The target was Tery_0733, a bacterial protein of the UPF0102 family. Its site lay along a helix and the neighbouring strands and loops, where aromatic and aliphatic side chains were bordered by charged ones, most of them acidic.

Target sequence: MSLDSSSKSTFISQKIDTGILGEELVAKWLNLEGWQILHRRWQCPWGELDIVATKTTSSLRDSSNYKFPILAFVEVKTRSRGNWDQDGLLAVTESKQAKLWKTAEIFLSDRPELVDYSCRFDVALVRCNYIRKNSQAQKKLSIEQQISELTVDIGNSVELAGYQLVLHNYIASAFIIHLD

Starting minibinder, 73 residues: MSLAQRQARLWADVMALPPEARRLYFAVLRAWAEGGQTREAVEPALEEAPSPEARRLASELMERYLDLLREAQ

The two are predicted to dock like this:
């Protein structure tokens, strides 16, 4: 079994980073909602961006006089049941927000076609719990195949890679600058 | 203001720039980042400013960016 698919075999036998699973869930949901994913886990010396996505507006009933292409920098927070007793708490600190703004500026500096997009920072909250069944259900599909078969809606549970995941909240424009 | 608050304010000011100045700001930032993070690297981008106002606005905000970056180190 030391095929080119040894990475699949390795993934089956190893623990999977739940943060990665949460990002896969959110990226899938964004795709289903009509977003195009430009980057995943983009990095520079000053920080990282979990998901960078665009949406050319297709809203037919937008009350705005403008249809803006949107550029979203999406921060994904993945938590297990045991770590949260509070609903709706978004733990993106002011320090993390400042780092995200700084990192997004570097991202845009190399992409002149995007600087006039309507840019915003979004936060996605994912709950991710191990499946407590006695099942030894060996996933016969790769993670990529499992993702391709998912239908993701906010609030609905899905199974991925032996975990139960829920996209609990998606908060558009989560970082709004208040000017006194 | 905290460092985080000043970075957030800078972002807001950059996004509120007139489009010409905003595009120049990011072009200057790119030139700085690609040119070894030196003042000499940004001068050509500033020379291509579409107007004196765009040059002034972009330069002002770029200096704020660099100051905040140094403080974070």
């Amino acid at each position: 079994m030391s095929l080119d698919s040894s990475s699949k075999s390795t993934f089956i036998s190893q623990k999977i980073d739940t943060g990665i699973l949460g990002e896969e869930l959110v990226a899938k949901w964004l795709n289903l909602e009509g977003w195009q994913i430009l980057h995943r886990r983009w990095q520079c010396p000053w920080g990282e961006l979990d998901i960078v996505a665009t949406k050319t507006t297709s809203s037919l009933r937008d009350s705005s006089n403008y249809k803006f292409p949107i550029l979203a920098f999406v921060e994904v927070k993945t938590r297990s049941r045991g770590n949260w007793d509070q609903d709706g708490l978004l733990a993106v600190t002011e320090s993390k927000q400042a780092k995200l703004w700084k990192t997004a500026e570097i991202f845009l500096s190399d992409r002149p076609e995007l600087v006039d997009y309507s840019c915003r920072f979004d936060v996605a909250l994912v709950r991710c719990n191990y499946i407590r069944k006695n099942s030894q259900a060996q996933k016969k599909l790769s993670i990529e195949q499992q993702i391709s078969e998912l239908t993701v809606d906010i609030g609905n549970s899905v199974e991925l890679a032996g975990y139960q995941l829920v996209l609990h909240n998606y908060i558009a424009s989560a970082f709004i600058i208040h000017l006194d | 203001m905290s460092l985080a608050q000043r970075q957030a304010r800078l972002w807001a000011d950059v996004m509120a720039l007139p489009p010409e100045a905003r595009r120049l700001y990011f072009a200057v930032l790119r030139a700085w980042a690609e040119g070894g993070q030196t003042r000499e690297a940004v001068e050509p981008a500033l020379e291509e400013a579409p107007s004196p106002e765009a040059r002034r606005l972009a330069s002002e905000l770029m200096e704020r960016y660099l100051d905040l970056l140094r403080e974070a180190q």

The binder initially faced the site mainly with its first two helices. Helix 1 lay against target Trp101 and nearby strand residues, helix 2 ran past target Glu105, Ser109 and Asp116, and helix 4 reached target Lys102. All structures and outcomes here were computed, and none was measured in an experiment.

Trial 1 entered four binder substitutions, tyrosine in place of both Trp11 and Ala12, isoleucine in place of Phe26 and asparagine in place of Arg30: a predicted regression from the starting design. Trp11 had filled a largely hydrophobic pocket, Ala12 had touched target Ile177, Phe26 had covered target Leu108 and Val115, and Arg30 had formed a salt bridge with target Asp110. The variant could not be placed reliably, and no single substitution could be blamed. The start remained the incumbent, the best design so far.

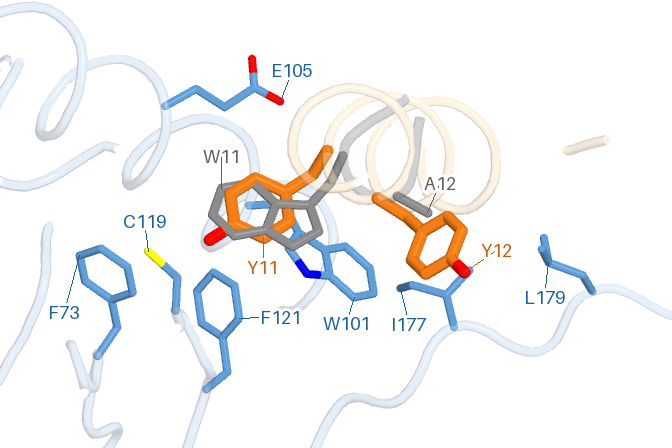
Tyrosine in place of Trp11 and Ala12, overlaid on the earlier pose near target Trp101, Phe121 and Ile177, with old side chains gray, new ones orange and target residues blue. Here and below, any dashes link polar atoms that lie close in one sampled model; the discussion ignores those that don't recur across predictions.

In trial 2, introducing glycine in place of Ala8 greatly increased the binder's predicted affinity. The alanine, in helix 1, had rested on target Trp101. Glycine only grazed that ring and target Ile177, and binder Ala12 lost its contact with Ile177. Removing a methyl group may have let the helix settle better, though the contacts alone did not explain the gain. This variant became the incumbent.

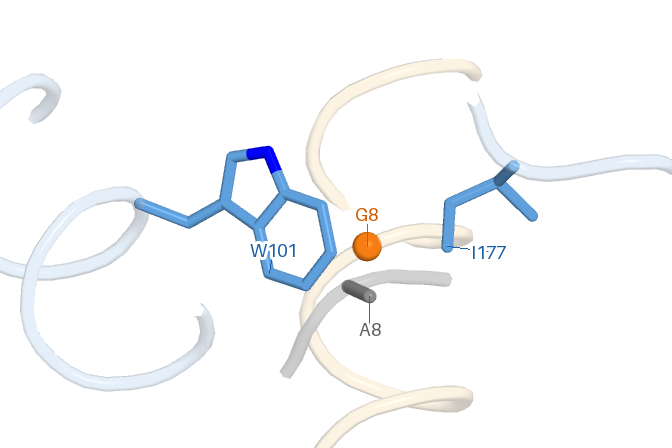
Glycine in place of Ala8, beside target Trp101 and Ile177.

In trial 3 the binder received isoleucine in place of Ala4, and its modelled grip loosened sharply. The larger side chain kept the contact with target Glu94 and added target Trp101, while binder Leu69 came away from target Trp46. Branched bulk one turn from Gly8 may have shifted the way the binder sat.

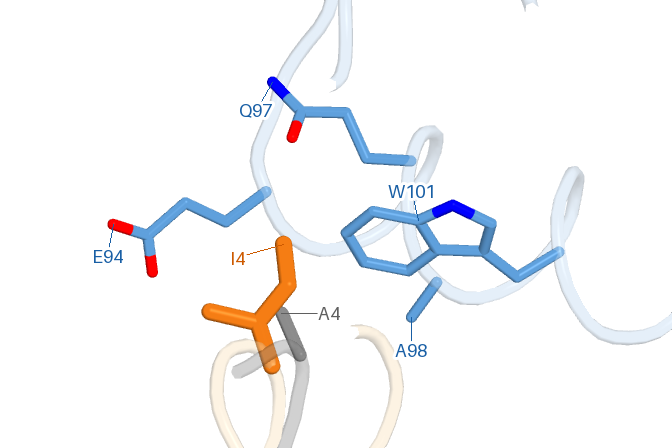
Isoleucine in place of Ala4, near target Glu94, Ala98 and Trp101.

The trial 4 variant, with leucine in place of Met15, was predicted to bind less avidly than the incumbent. Methionine had reached from helix 1 to target Cys119, which leucine scarcely met. The longer, unbranched chain probably spanned that gap more easily.

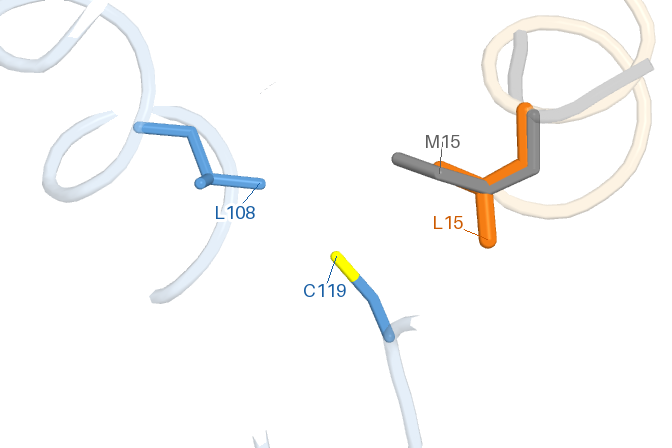
Leucine in place of Met15, near target Leu108 and Cys119.

Trial 5 tested tyrosine in place of Trp11 alone. Predicted outcome: a large loss of affinity. The tryptophan had nestled among target Phe73, Trp101, Ala104, Glu105, Leu108, Cys119 and Phe121, whereas the tyrosine variant had no dependable placement. A smaller ring tipped with a hydroxyl presumably matched this mostly nonpolar pocket poorly.

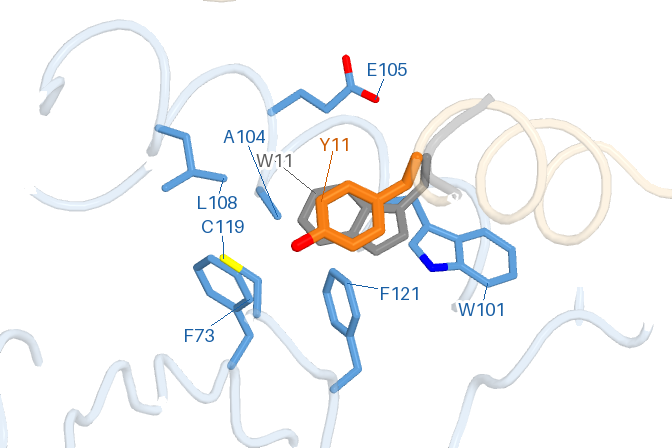
Tyrosine in place of Trp11, overlaid on the earlier pose among target Phe73, Trp101, Leu108 and Phe121.

Trial 6 entered tyrosine in place of Leu10: a steep predicted regression from the incumbent. This helix 1 leucine had only brushed target Glu105, yet the variant's position on the target became uncertain. So faint a contact did not account for the result, although the ring may have disturbed the binder's own packing.

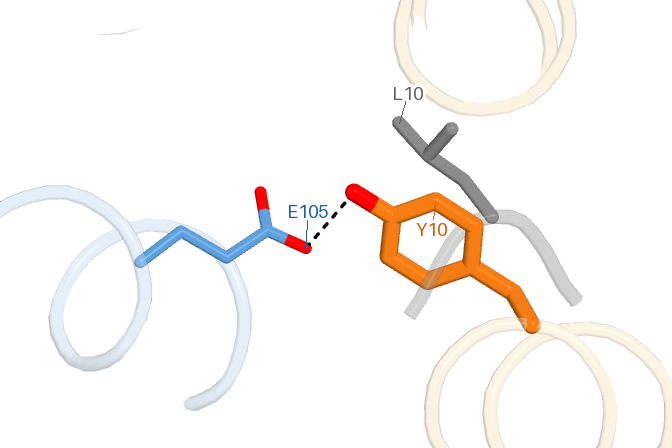
Tyrosine in place of Leu10, near target Glu105.

In trial 7, introducing phenylalanine in place of both Trp11 and Met62, glycine in place of Gln37 and arginine in place of Leu57 decreased predicted affinity. Phe11 still met target Trp101, Glu105, Leu108 and Cys119 but no longer reached Phe73, Ala104 or Phe121. Loop residue 37 lost target Trp46, and binder Arg9 lost target Leu179. Positions 57 and 62, in helix 4, had no lasting target contact before or after. An underfilled pocket was a plausible cause, but was not isolated.

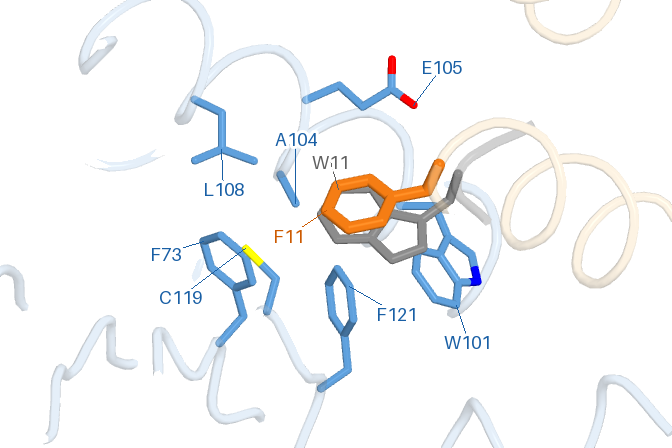
Phenylalanine in place of Trp11, among target Phe73, Trp101, Ala104 and Phe121.

In trial 8 the binder received valine in place of Phe26, and its computed grip became far looser. The ring had extended from helix 2 across target Glu105, Leu108, Ser109 and Val115. No trustworthy arrangement emerged with valine, which was probably too short to cover that patch and is also less suited to helices.

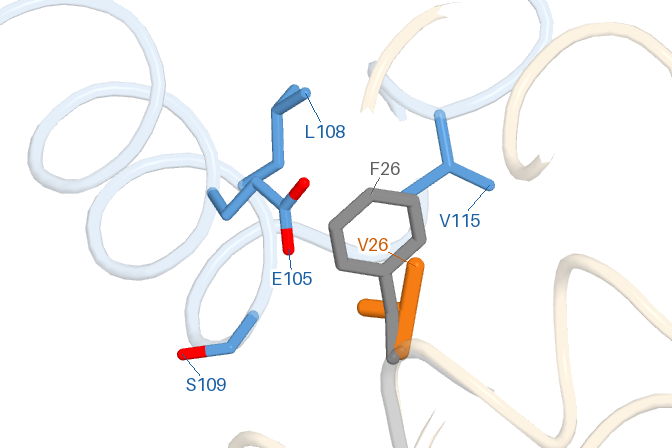
Valine in place of Phe26, overlaid on the earlier pose near target Leu108, Ser109 and Val115.

The trial 9 variant, with aspartate in place of Leu69, was expected to bind far more avidly than the incumbent. Leucine, in helix 4, had leaned on target Trp46 and Lys102, whereas aspartate formed a salt bridge with the lysine. Pairing with that positive charge apparently suited the spot better than nonpolar contact. The new incumbent carried both Gly8 and Asp69.

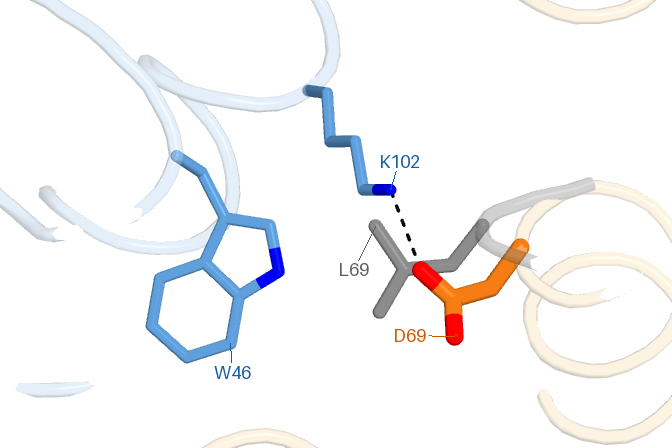
Aspartate in place of Leu69, beside target Trp46 and Lys102.

Trial 10 tested lysine in place of Arg22. Predicted outcome: essentially no change in affinity. Lysine preserved both the hydrogen bond from helix 2 to the backbone of target Val115 and the salt bridge with target Asp116, and it also lay against Val115. Either positive side chain seemed to serve, and the incumbent stood.

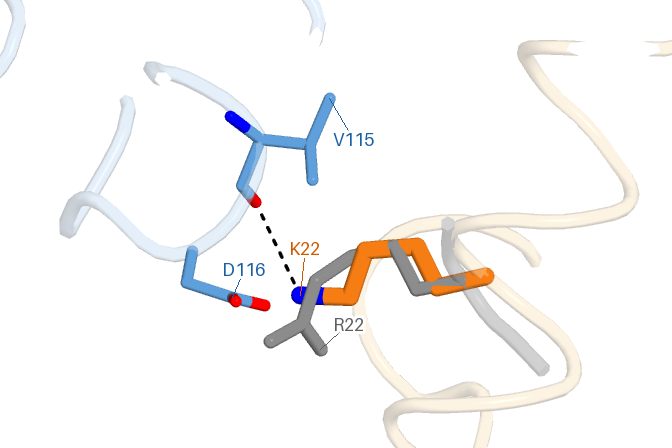
Lysine in place of Arg22, beside target Val115 and Asp116.

Trial 11 entered leucine in place of Phe26: a large predicted regression from the incumbent. Leucine retained target Leu108, Ser109 and Val115 but missed Glu105, which binder Tyr65 also ceased to touch. Binder Arg30 gained contact with target Asp110. Together with the valine result, this suggested that the patch needed a broad ring as well as hydrophobicity.

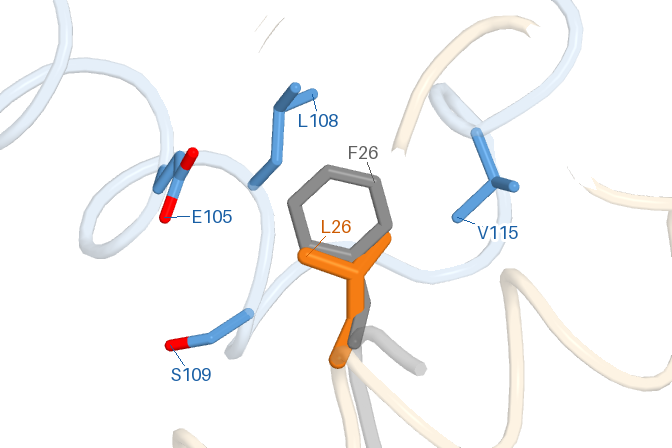
Leucine in place of Phe26, near target Glu105, Leu108, Ser109 and Val115.

In trial 12, introducing arginine in place of Trp11 greatly decreased predicted affinity. Arginine formed a salt bridge with target Glu105 but otherwise kept only Trp101 and Cys119 of the pocket. Binder Met15 moved from target Cys119 to Asp116, Ala4 lost target Glu94, and Arg22 lost its hydrogen bond to target Val115. The new charge pair apparently could not make up for the buried indole.

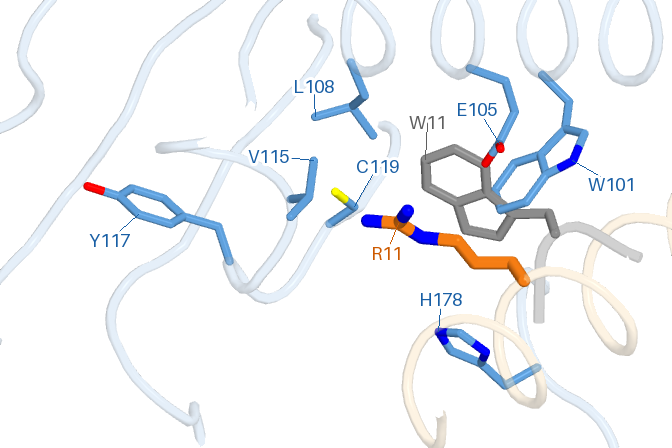
Arginine in place of Trp11, among target Trp101, Glu105, Leu108 and Cys119.

In trial 13 the binder received glutamate in place of Arg22, and its modelled grip slackened severely. Glutamate touched target Val115 without the hydrogen bond and set a negative charge beside target Asp116, where the salt bridge had been. Binder Tyr25 also lost its packing against target Glu105. Turning attraction into repulsion probably outweighed the contacts gained by binder Arg30 and Asp69.

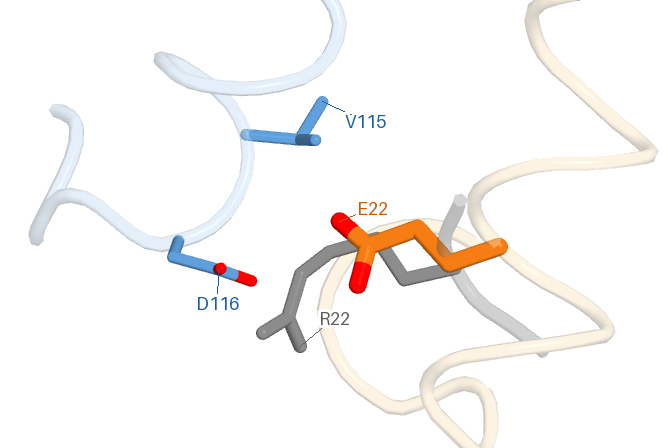
Glutamate in place of Arg22, beside target Val115 and Asp116.

The trial 14 variant, with tyrosine in place of Leu3, lysine in place of Arg22, isoleucine in place of Gln37 and phenylalanine in place of Tyr65, was predicted to bind more avidly than the incumbent. Tyr3 reached target Ala98, where leucine had made no stable contact, and Lys22 behaved as in trial 10. Ile37 gave up target Trp46, while Phe65 kept target Lys102 but lost Glu105. Binder Asp69 gained a hydrogen bond to Trp46 and packing against Lys102. Lysine alone had been neutral, and the gain could not be assigned to any one substitution. All four passed into the incumbent.

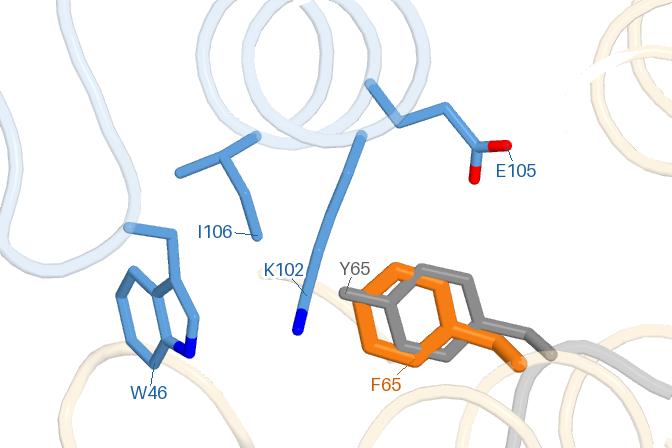
Phenylalanine in place of Tyr65, near target Trp46, Lys102 and Glu105.

Trial 15 tested aspartate in place of Ser2, serine in place of Leu10, lysine in place of Arg23 and glutamate in place of Arg30. Predicted outcome: a large loss of affinity. Arg30 had lain against target Ser109 and Asp110, Ser2 and Leu10 had skimmed target Glu94 and Glu105 respectively, and Arg23 had held no persistent contact. New acids near target acids may have been repelled, but the complex was too uncertain to show this, and the four effects could not be separated.

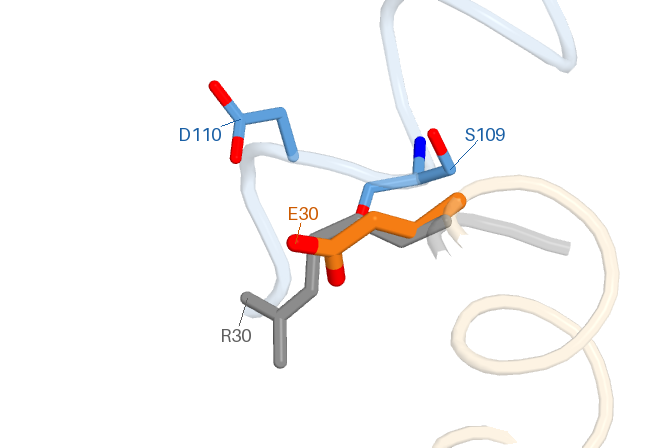
Glutamate in place of Arg30, overlaid on the earlier pose beside target Ser109 and Asp110.

Trial 16 entered arginine in place of Ala33, glycine in place of Ile37, alanine in place of Arg56 and glutamate in place of Asp69: no appreciable predicted change from the incumbent, which was retained. Arg33 kept target Trp46 and added contact with Ile106, a hydrogen bond to Ser109 and a salt bridge with Asp110. Glu69 preserved aspartate's polar interactions, and positions 37 and 56 stayed off the target. However, neither Glu69 nor binder Phe65 now packed against target Lys102, and binder Lys22 lost its salt bridge. Gains and losses may have cancelled.

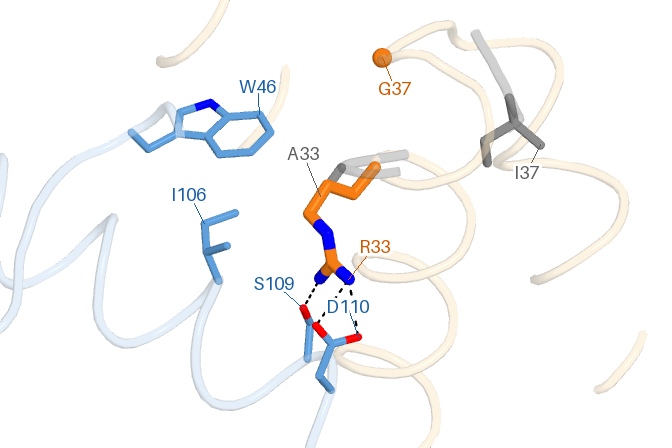
Arginine in place of Ala33 and glycine in place of Ile37, with target Trp46, Ile106, Ser109 and Asp110.

The best design overall came from trial 14 and differed from the start by Tyr3, Gly8, Lys22, Ile37, Phe65 and Asp69. Its interface was modelled with confidence, and it was predicted to bind far better than the start.

Final sequence: MSYAQRQGRLWADVMALPPEAKRLYFAVLRAWAEGGITREAVEPALEEAPSPEARRLASELMERFLDLDREAQ

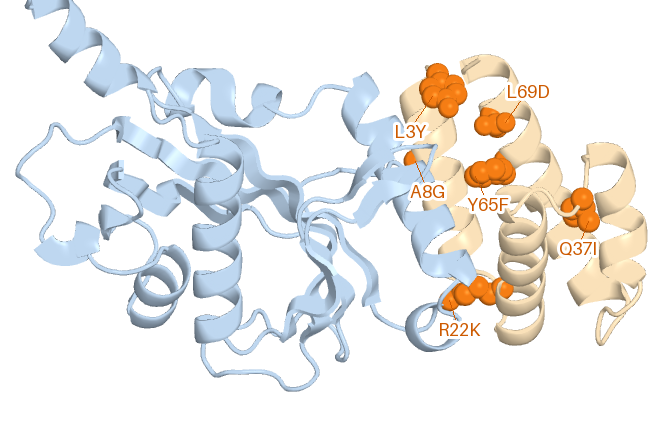
The whole final complex, with the target pale blue, the binder pale orange and side chains that differ from the start as orange spheres.

Against this target, the predictions favored two aromatic anchors on the binder: tryptophan at 11, in the pocket around target Trp101, Leu108 and Phe121, and phenylalanine at 26, spanning target Glu105 to Val115. Around these they favored complementary charges, with lysine or arginine at 22 facing target Asp116 and aspartate at 69 facing target Lys102. Helix 1 fared best with small residues near target Trp101, alanine at 4 and glycine at 8, and with methionine at 15 and leucine at 10. Tyr3, Ile37 and Phe65 were supported only as part of a group. The predictions argued against smaller or charged replacements for the anchors, added bulk at 4 or 10, and negative charge beside target Asp116 or, less certainly, Asp110.